An acyl carrier protein from Desulfoluna posed a problem of mixed chemistry. The site was largely helical, with hydrophobic side chains lying among acidic ones, so an antibody Fv had to cover greasy surface without stranding the neighbouring carboxylates. All structures and outcomes here came from computational prediction, and none was measured in an assay.

The target sequence was: MTMEPVNTGDQPGKGFDGDNTIAFRKKEIQEALLEFITRNFMVERSDIKLDLSMIDEGIIDSFGLVEIVTFMESAFDMEVADDDMNRDNFGSVLKIVDYIHRQTDTDIPIRAVT

The starting Fv was: VH: QVQLQESGPGLVKPSETLSLTCTVSGGSITSKKVHWGWIRQPPGKGLEWIGSILGEDFTNYNPSLKSRVTISVDTSKNQFSLKMNSMTAADTAVYYCARSSFELDPYSYRLIYGIFGYWGQGTLVTVSS VL: QSALTQPPSVSGAPGQRVAISCTGSSANIGAGNAVHWYQQLPRTAPKLLIYGNNKRPSGVPDRFSGSQSGTSASLVITGLQPEDEADYFCQSYDSSLLAQVFGTGTKVTVL

A model of the two together, with the target as the first chain:
Amino acid sequence: MTMEPVNTGDQPGKGFDGDNTIAFRKKEIQEALLEFITRNFMVERSDIKLDLSMIDEGIIDSFGLVEIVTFMESAFDMEVADDDMNRDNFGSVLKIVDYIHRQTDTDIPIRAVT
Amino acid sequence: QVQLQESGPGLVKPSETLSLTCTVSGGSITSKKVHWGWIRQPPGKGLEWIGSILGEDFTNYNPSLKSRVTISVDTSKNQFSLKMNSMTAADTAVYYCARSSFELDPYSYRLIYGIFGYWGQGTLVTVSS
Amino acid sequence: QSALTQPPSVSGAPGQRVAISCTGSSANIGAGNAVHWYQQLPRTAPKLLIYGNNKRPSGVPDRFSGSQSGTSASLVITGLQPEDEADYFCQSYDSSLLAQVFGTGTKVTVL
């Protein structure tokens, strides 16, 4: 039986207690993103083809993409640059996951028990 | 102060392609959190949203027009454009370019989007033989 | 075939109150999508009047107010003035069409 790590009481910039012991993995990023998309747009996981454009597939539109960007900036403590709003970065779930991973590859914590 | 100005032909022959350009001044077209849109109004009638673009690649079109419409951005000229194929007399209208923005509703946590705060003056396009 | 329906016209004397309804559906206003209102003076572009159901942009007089309930919205003009004679359009996002939709428009006449 494993005990779940507790949240730190601090807002540290770096260290083992929160900022360096948890890094977002592509799988964990993908799961958080898919949970948001399915809940926010009321679609099923099976409706989402990870390598295809959600806009081209009719799952979301460009306004839905703004909602995803807003979620990403909050959930992963990141800023999406104006020049990054293109299909190379946002053209599928997998591309968005890769983009988040590249932007957060250092000290952003993830939960160990997911 | 952001300003928008439509330019293009006032007369288009049936079956031909309309091409309009909107020049943006007093601000940059590269803002990531606004959409650039086209809206039309047939004489004496209401407003119809044609489509919008976010960034360079993310278009959203009125389903009734989607098969004949392309919206694109030219960042080097600070312009965005509308192409509409297969024009007919029913497409005669004043065409507006517009900028829409959004804000987060602090109570529902949903985005309030589609706020068309800036409009061009409009350009009349007549489709006639 | 607008998804948002407005009365074709309303009228009032100077100083009076007029209300303009915007009737939608569960796919737009009823989906929680905010309503925006535009004033269009003769031969001019539309001007944003109300956004987010009830918010006024800077420069819009407080005699203009908006509200939303259920699948409908309302624009109210109090203290009606001659310059308020214009066309008024509501707008919302339709989640079924994935499209911005405008209301059918209402002409306000000042008697």
């Amino acid at each position: 039986m494993t005990m779940e790590p507790v949240n730190t009481g601090d807002q540290p910039g770096k260290g083992f207690d929160g900022d360096n012991t948890i890094a977002f993995r592509k799988k964990e990023i993908q799961e958080a993103l898919l949970e948001f998309i399915t809940r926010n747009f009321m679609v099923e996981r099976s409706d989402i083809k990870l390598d295809l454009s959600m806009i081209d597939e009719g799952i979301i539109d460009s306004f839905g993409l703004v909602e995803i960007v807003t979620f990403m900036e909050s959930a992963f403590d990141m800023e999406v640059a104006d020049d990054d709003m293109n299909r190379d970065n946002f053209g599928s779930v997998l591309k968005i996951v890769d983009y988040i991973h590249r932007q957060t590859d250092t000290d952003i914590p993830i939960r160990a028990v997911t | 102060q952001v300003q928008l100005q439509e330019s293009g032909p006032g007369l288009v022959k049936p079956s031909e392609t309309l091409s309009l350009t909107c020049t943006v001044s007093g601000g940059s077209i590269t803002s990531k959190k606004v959409h650039w849109g086209w809206i039309r109004q047939p004489p004496g009638k209401g407003l119809e949203w044609i489509g919008s673009i976010l960034g360079e690649d993310f278009t959203n079109y009125n389903p009734s027009l989607k098969s004949r419409v392309t919206i694109s951005v030219d960042t080097s000229k600070n312009q965005f454009s509308l192409k509409m194929n297969s024009m007919t007399a029913a497409d005669t209208a004043v065409y507006y370019c517009a900028r829409s923005s959004f804000e987060l509703d602090p109570y529902s946590y949903r985005l309030i989007y589609g706020i068309f705060g800036y409009w061009g003056q409009g350009t009349l396009v007549t489709v006639s033989s | 075939q607008s998804a948002l329906t407005q009365p074709p016209s309303v009228s009032g004397a100077p100083g009076q109150r007029v209300a303009i309804s915007c009737t939608g559906s569960s796919a737009n206003i009823g989906a929680g999508n905010a309503v925006h209102w535009y004033q269009q003076l003769p031969r001019t572009a539309p001007k944003l009047l109300i956004y987010g159901n009830n918010k006024r942009p800077s420069g819009v007089p407080d005699r203009f107010s908006g509200s939303q309930s259920g699948t409908s919205a309302s624009l109210v003009i109090t203290g009606l003035q001659p310059e308020d004679e214009a066309d008024y359009f509501c707008q919302s996002y339709d989640s079924s069409l994935l499209a911005q939709v405008f209301g059918t428009g209402t002409k306000v006449t000042v008697l």

Residues are numbered sequentially along each chain, not by an antibody scheme. Antibody residues are marked heavy or light, and unmarked residues belong to the target. Each candidate was compared with the parent, the best design up to that point.

The first candidate changed heavy Tyr113 to Trp in CDR-H3, where the tyrosine packed against Phe63. Following this replacement, predicted binding was reduced. No reliable pose emerged, but the larger indole may have been hard to accommodate.

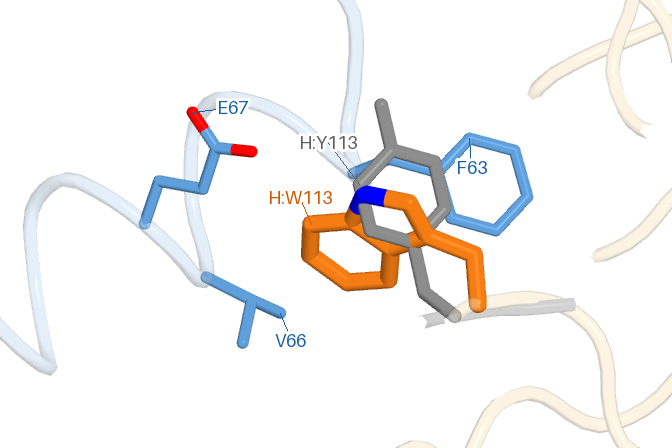
Heavy Tyr113 to Trp near Phe63, Val66 and Glu67, with the old side chain gray, the new one orange and target residues blue. Each close-up shows one of several predicted models, with close polar atoms joined by dashes; the description keeps to bonds found in a majority of the models.

The next combined heavy Gly55 to Gln, heavy Phe58 to Lys, heavy Leu111 to Phe and light Tyr93 to Phe. Heavy Gly55 grazed Met85, while heavy Phe58, in CDR-H2, lay against Ile55, Leu65, Met85, Asn86, Arg87 and Phe90. Heavy Leu111 touched Glu67, and light Tyr93 hydrogen-bonded to Asp61 and packed on Phe63. The model rated this variant likely much looser than the parent. Its placement was uncertain. Putting a charge into a largely hydrophobic patch was a plausible cost, though no replacement could be singled out.

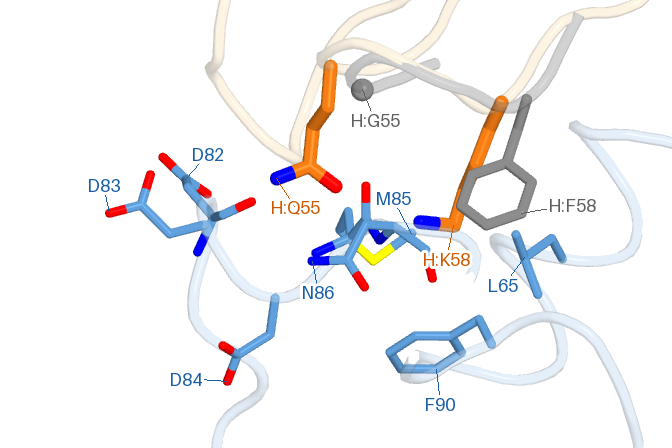
Heavy Phe58 to Lys and heavy Gly55 to Gln, laid onto the parent's pose near Leu65, Met85, Asn86 and Phe90.

Heavy Asn60, a CDR-H2 residue that only brushed Asp61, Ser62 and Phe63, was then changed to His. Binding dropped, according to the model. No dependable contacts could be assigned, although a ring may have suited this spot less than a short polar group.

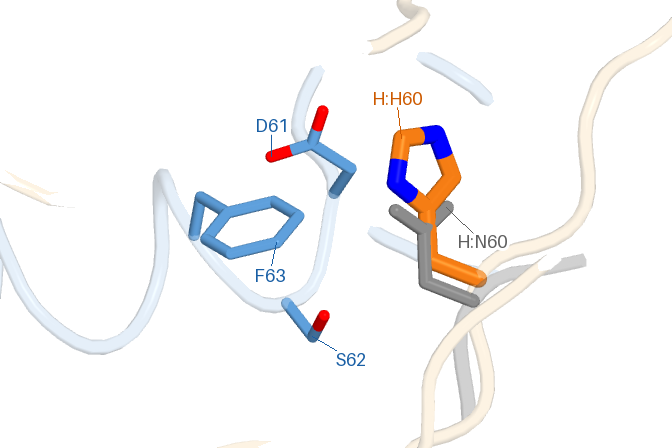
Heavy Asn60 to His beside Asp61, Ser62 and Phe63.

Heavy His35 to Met altered a CDR-H1 residue that hydrogen-bonded to Ser62 and packed against it and Phe63. Computed binding was weakened. The pose was unresolved, but methionine is a poor hydrogen-bonding partner and probably left the serine unsatisfied.

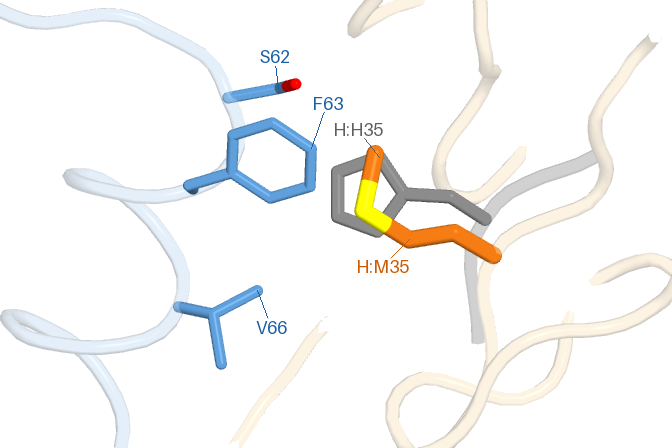
Heavy His35 to Met beside Ser62, Phe63 and Val66.

Another candidate joined heavy Lys33 to Ser, heavy Thr59 to Asp, heavy Phe102 to Arg and light Gly32 to Arg. Heavy Lys33 and heavy Thr59 lightly touched Glu73 and Ile55, respectively; heavy Phe102 packed on Val66, and light Gly32 had no consistent contact. This variant was predicted to be looser than the parent. It could not be placed with confidence, and lost nonpolar cover over Val66 was only one possible cause.

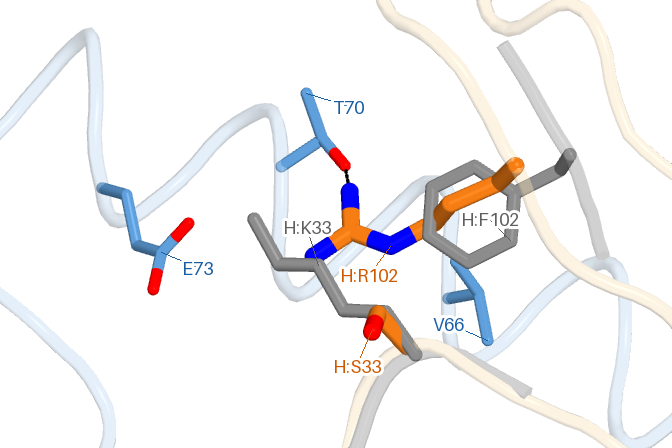
Heavy Phe102 to Arg and heavy Lys33 to Ser near Val66, Thr70 and Glu73.

Heavy Lys33 to Tyr, in CDR-H1, revisited the marginal contact with Glu73. Modelled binding held about steady. The tyrosine hydrogen-bonded to Glu73, perhaps merely making up for the lysine's lost attraction to an acidic surface. The parent was retained.

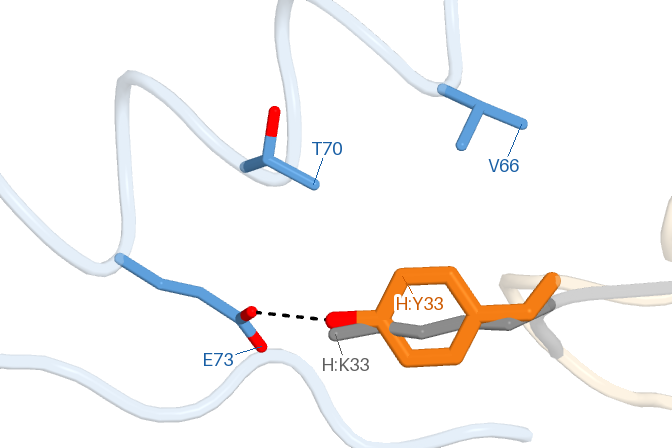
Heavy Lys33 to Tyr near Val66, Thr70 and Glu73.

Heavy Thr30 to Lys, heavy Gly55 to Phe, heavy Phe58 to Ile and heavy Ser100 to Phe came together. The threonine skimmed Asp82 and the glycine Met85, the phenylalanine occupied the patch around Leu65, and the serine made no lasting contact. Following these replacements, predicted binding was greatly reduced. With no trustworthy pose, the cause stayed open; isoleucine may have failed to match a flat ring, or the added bulk elsewhere may have crowded the interface.

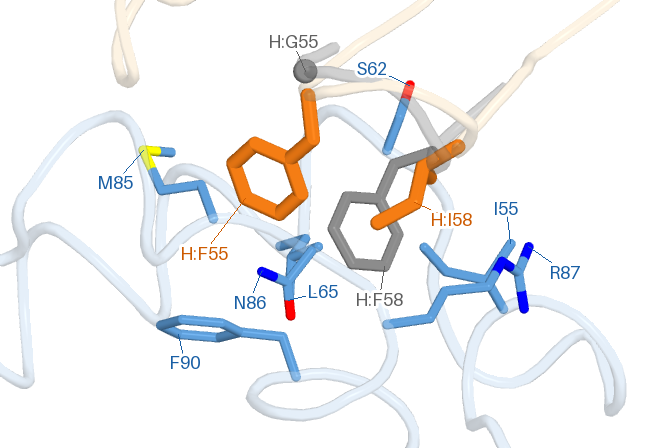
Heavy Phe58 to Ile and heavy Gly55 to Phe near Ile55, Leu65, Met85 and Phe90.

A further candidate carried heavy Thr30 to Ser, heavy Phe58 to Tyr, heavy Leu111 to Ile and heavy Tyr113 to Leu. The old residues met Asp82 (faintly), the Leu65 patch, Glu67 and Phe63, respectively. The prediction was for a much looser binder than the parent. No convincing complex was available to explain why these mostly conservative replacements cost so much.

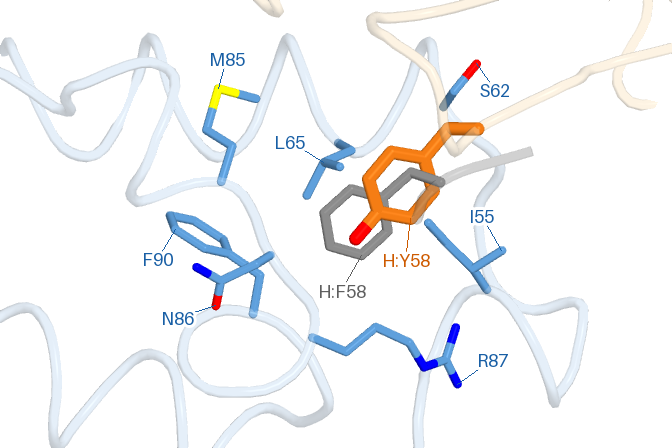
Heavy Phe58 to Tyr near Ile55, Leu65, Met85 and Phe90.

Light Tyr93 to Lys, in CDR-L3, replaced the side chain that hydrogen-bonded to Asp61 and rested on Phe63. Binding stayed about level in the model. The lysine formed a salt bridge with Asp61, while heavy Asp57 gained a backbone hydrogen bond to Arg87 and heavy Asn60 packed on Ser62. These gains apparently offset the lost ring contact, and the parent stood.

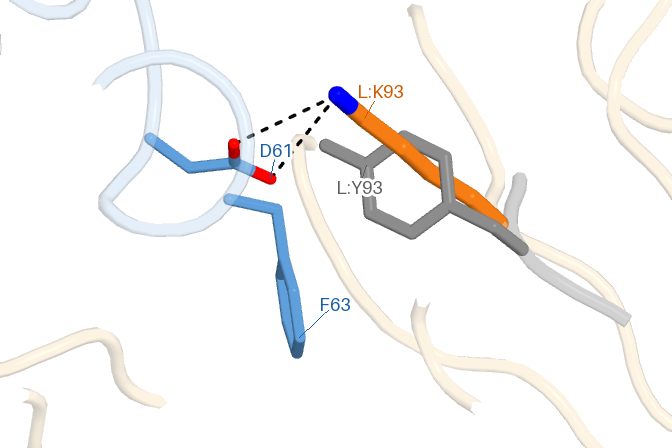
Light Tyr93 to Lys beside Asp61 and Phe63.

Heavy Asp57 to Trp changed a CDR-H2 residue that packed on Asn86 and Arg87 and hydrogen-bonded to the Arg87 backbone. Predicted binding was diminished. The pose was doubtful, but an indole presumably could not reproduce the small carboxylate's hydrogen bond.

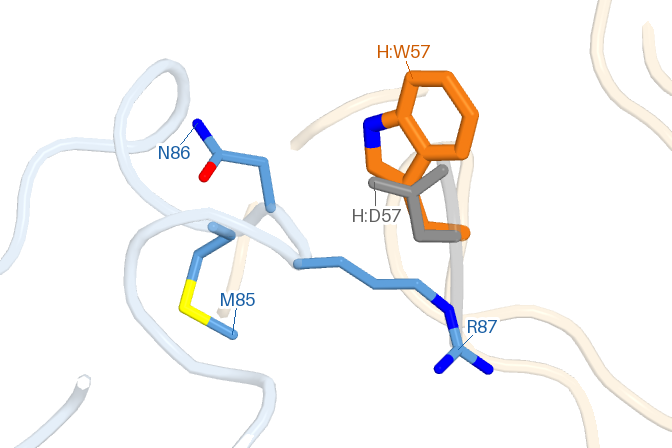
Heavy Asp57 to Trp beside Met85, Asn86 and Arg87.

Heavy Phe58 to Tyr was then made alone, adding only a hydroxyl to the ring in the Leu65 patch. The computed binder was likely far looser than the parent. Although no firm pose resulted, the hydroxyl may have lacked room or a polar partner. Lysine and isoleucine here had also accompanied large predicted losses, suggesting a need for both the shape and the nonpolar character of phenylalanine.

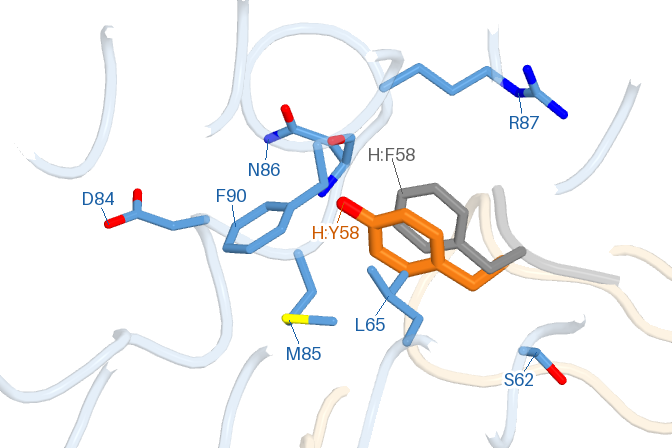
Heavy Phe58 to Tyr, laid onto the parent's pose near Leu65, Met85, Arg87 and Phe90.

Heavy Asn60 to Asp returned to the slight contact with Asp61, Ser62 and Phe63. Binding rose, according to the model. The aspartate packed against Ser62 and hydrogen-bonded to both its side chain and its backbone. Unlike histidine, it kept the size of asparagine while offering stronger acceptors. This evidently outweighed the like charge of nearby Asp61 and the lost packing of heavy His35 on Ser62 and heavy Phe58 on Phe90. The candidate became the parent.

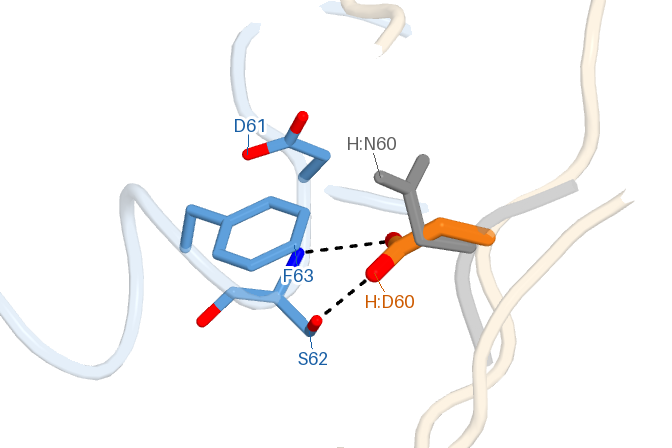
Heavy Asn60 to Asp beside Asp61, Ser62 and Phe63.

In that parent, heavy Leu111 of CDR-H3 packed on Val66 and Glu67. Following the change of heavy Leu111 to Phe, predicted binding was greatly enhanced. The ring kept those contacts and reached Thr70, and heavy Phe102 gained packing on Phe63, probably covering the helix more completely. This replacement had appeared in an earlier unfavourable combination, where its companions may have masked its value. It was carried forward.

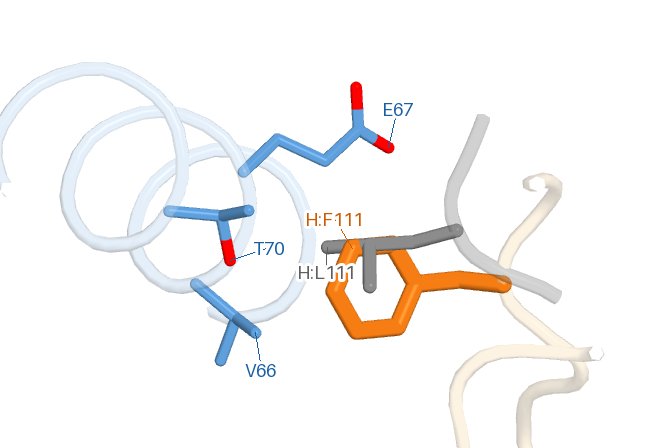
Heavy Leu111 to Phe beside Val66, Glu67 and Thr70.

Heavy Gly55 to Leu, heavy Ser100 to Val, heavy Tyr113 to Lys and light Tyr93 to Ser were made together. The glycine and serine had no steady contacts in this parent. Heavy Tyr113 and light Tyr93 both packed on Phe63 and hydrogen-bonded to Glu67 and Asp61, respectively, with the light residue also resting on Asp61. The variant was predicted to be tighter than the parent, and all its replacements were kept.

Heavy Leu55 now packed on Met85 and heavy Val100 on Phe63. Heavy Lys113 lay against Phe63 and formed a salt bridge with Glu67, while light Ser93 lost steady contact. Heavy Lys32 exchanged hydrogen bonds to the Asp82 and Met85 backbones for one to the Val80 backbone, packing on Val69 and a salt bridge with Glu73; heavy Lys33 lost a salt bridge with Asp82. Added nonpolar packing and charge pairing probably helped, but the credit could not be divided.

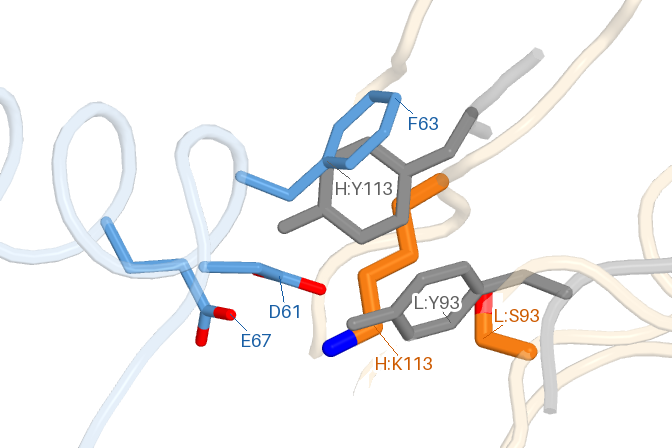
Heavy Tyr113 to Lys and light Tyr93 to Ser near Asp61, Phe63 and Glu67.

This was the best design overall, with a confidently modelled interface and predicted binding far better than at the start.

Its sequence was: VH: QVQLQESGPGLVKPSETLSLTCTVSGGSITSKKVHWGWIRQPPGKGLEWIGSILLEDFTDYNPSLKSRVTISVDTSKNQFSLKMNSMTAADTAVYYCARVSFELDPYSYRFIKGIFGYWGQGTLVTVSS VL: QSALTQPPSVSGAPGQRVAISCTGSSANIGAGNAVHWYQQLPRTAPKLLIYGNNKRPSGVPDRFSGSQSGTSASLVITGLQPEDEADYFCQSSDSSLLAQVFGTGTKVTVL

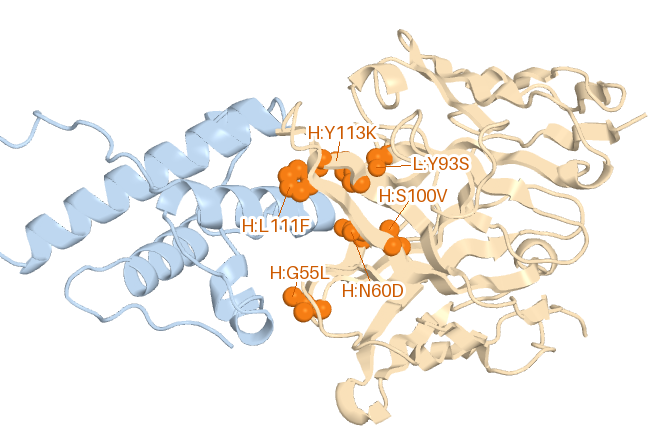
The final complex, with the target pale blue, the Fv pale orange and side chains differing from the start shown as orange spheres.

The predictions favoured an interface carried mainly by the heavy chain, with phenylalanine at heavy 58 for the Leu65 patch and at heavy 111 for the helix around Glu67 and Thr70. Ser62 was best served by histidine at heavy 35 and aspartate at heavy 60, and the Arg87 backbone by aspartate at heavy 57. The best design also placed nonpolar side chains at heavy 55, 100 and 102 against Met85, Phe63 and Val66, and lysines at heavy 32 and 113 against Glu73 and Glu67, though these were not tested singly. Heavy 33 and light 93 tolerated an exchange between lysine and tyrosine. The predictions disfavoured bulkier rings at heavy 57, 60 and 113, the loss of hydrogen bonding at heavy 35, and even one added hydroxyl at heavy 58.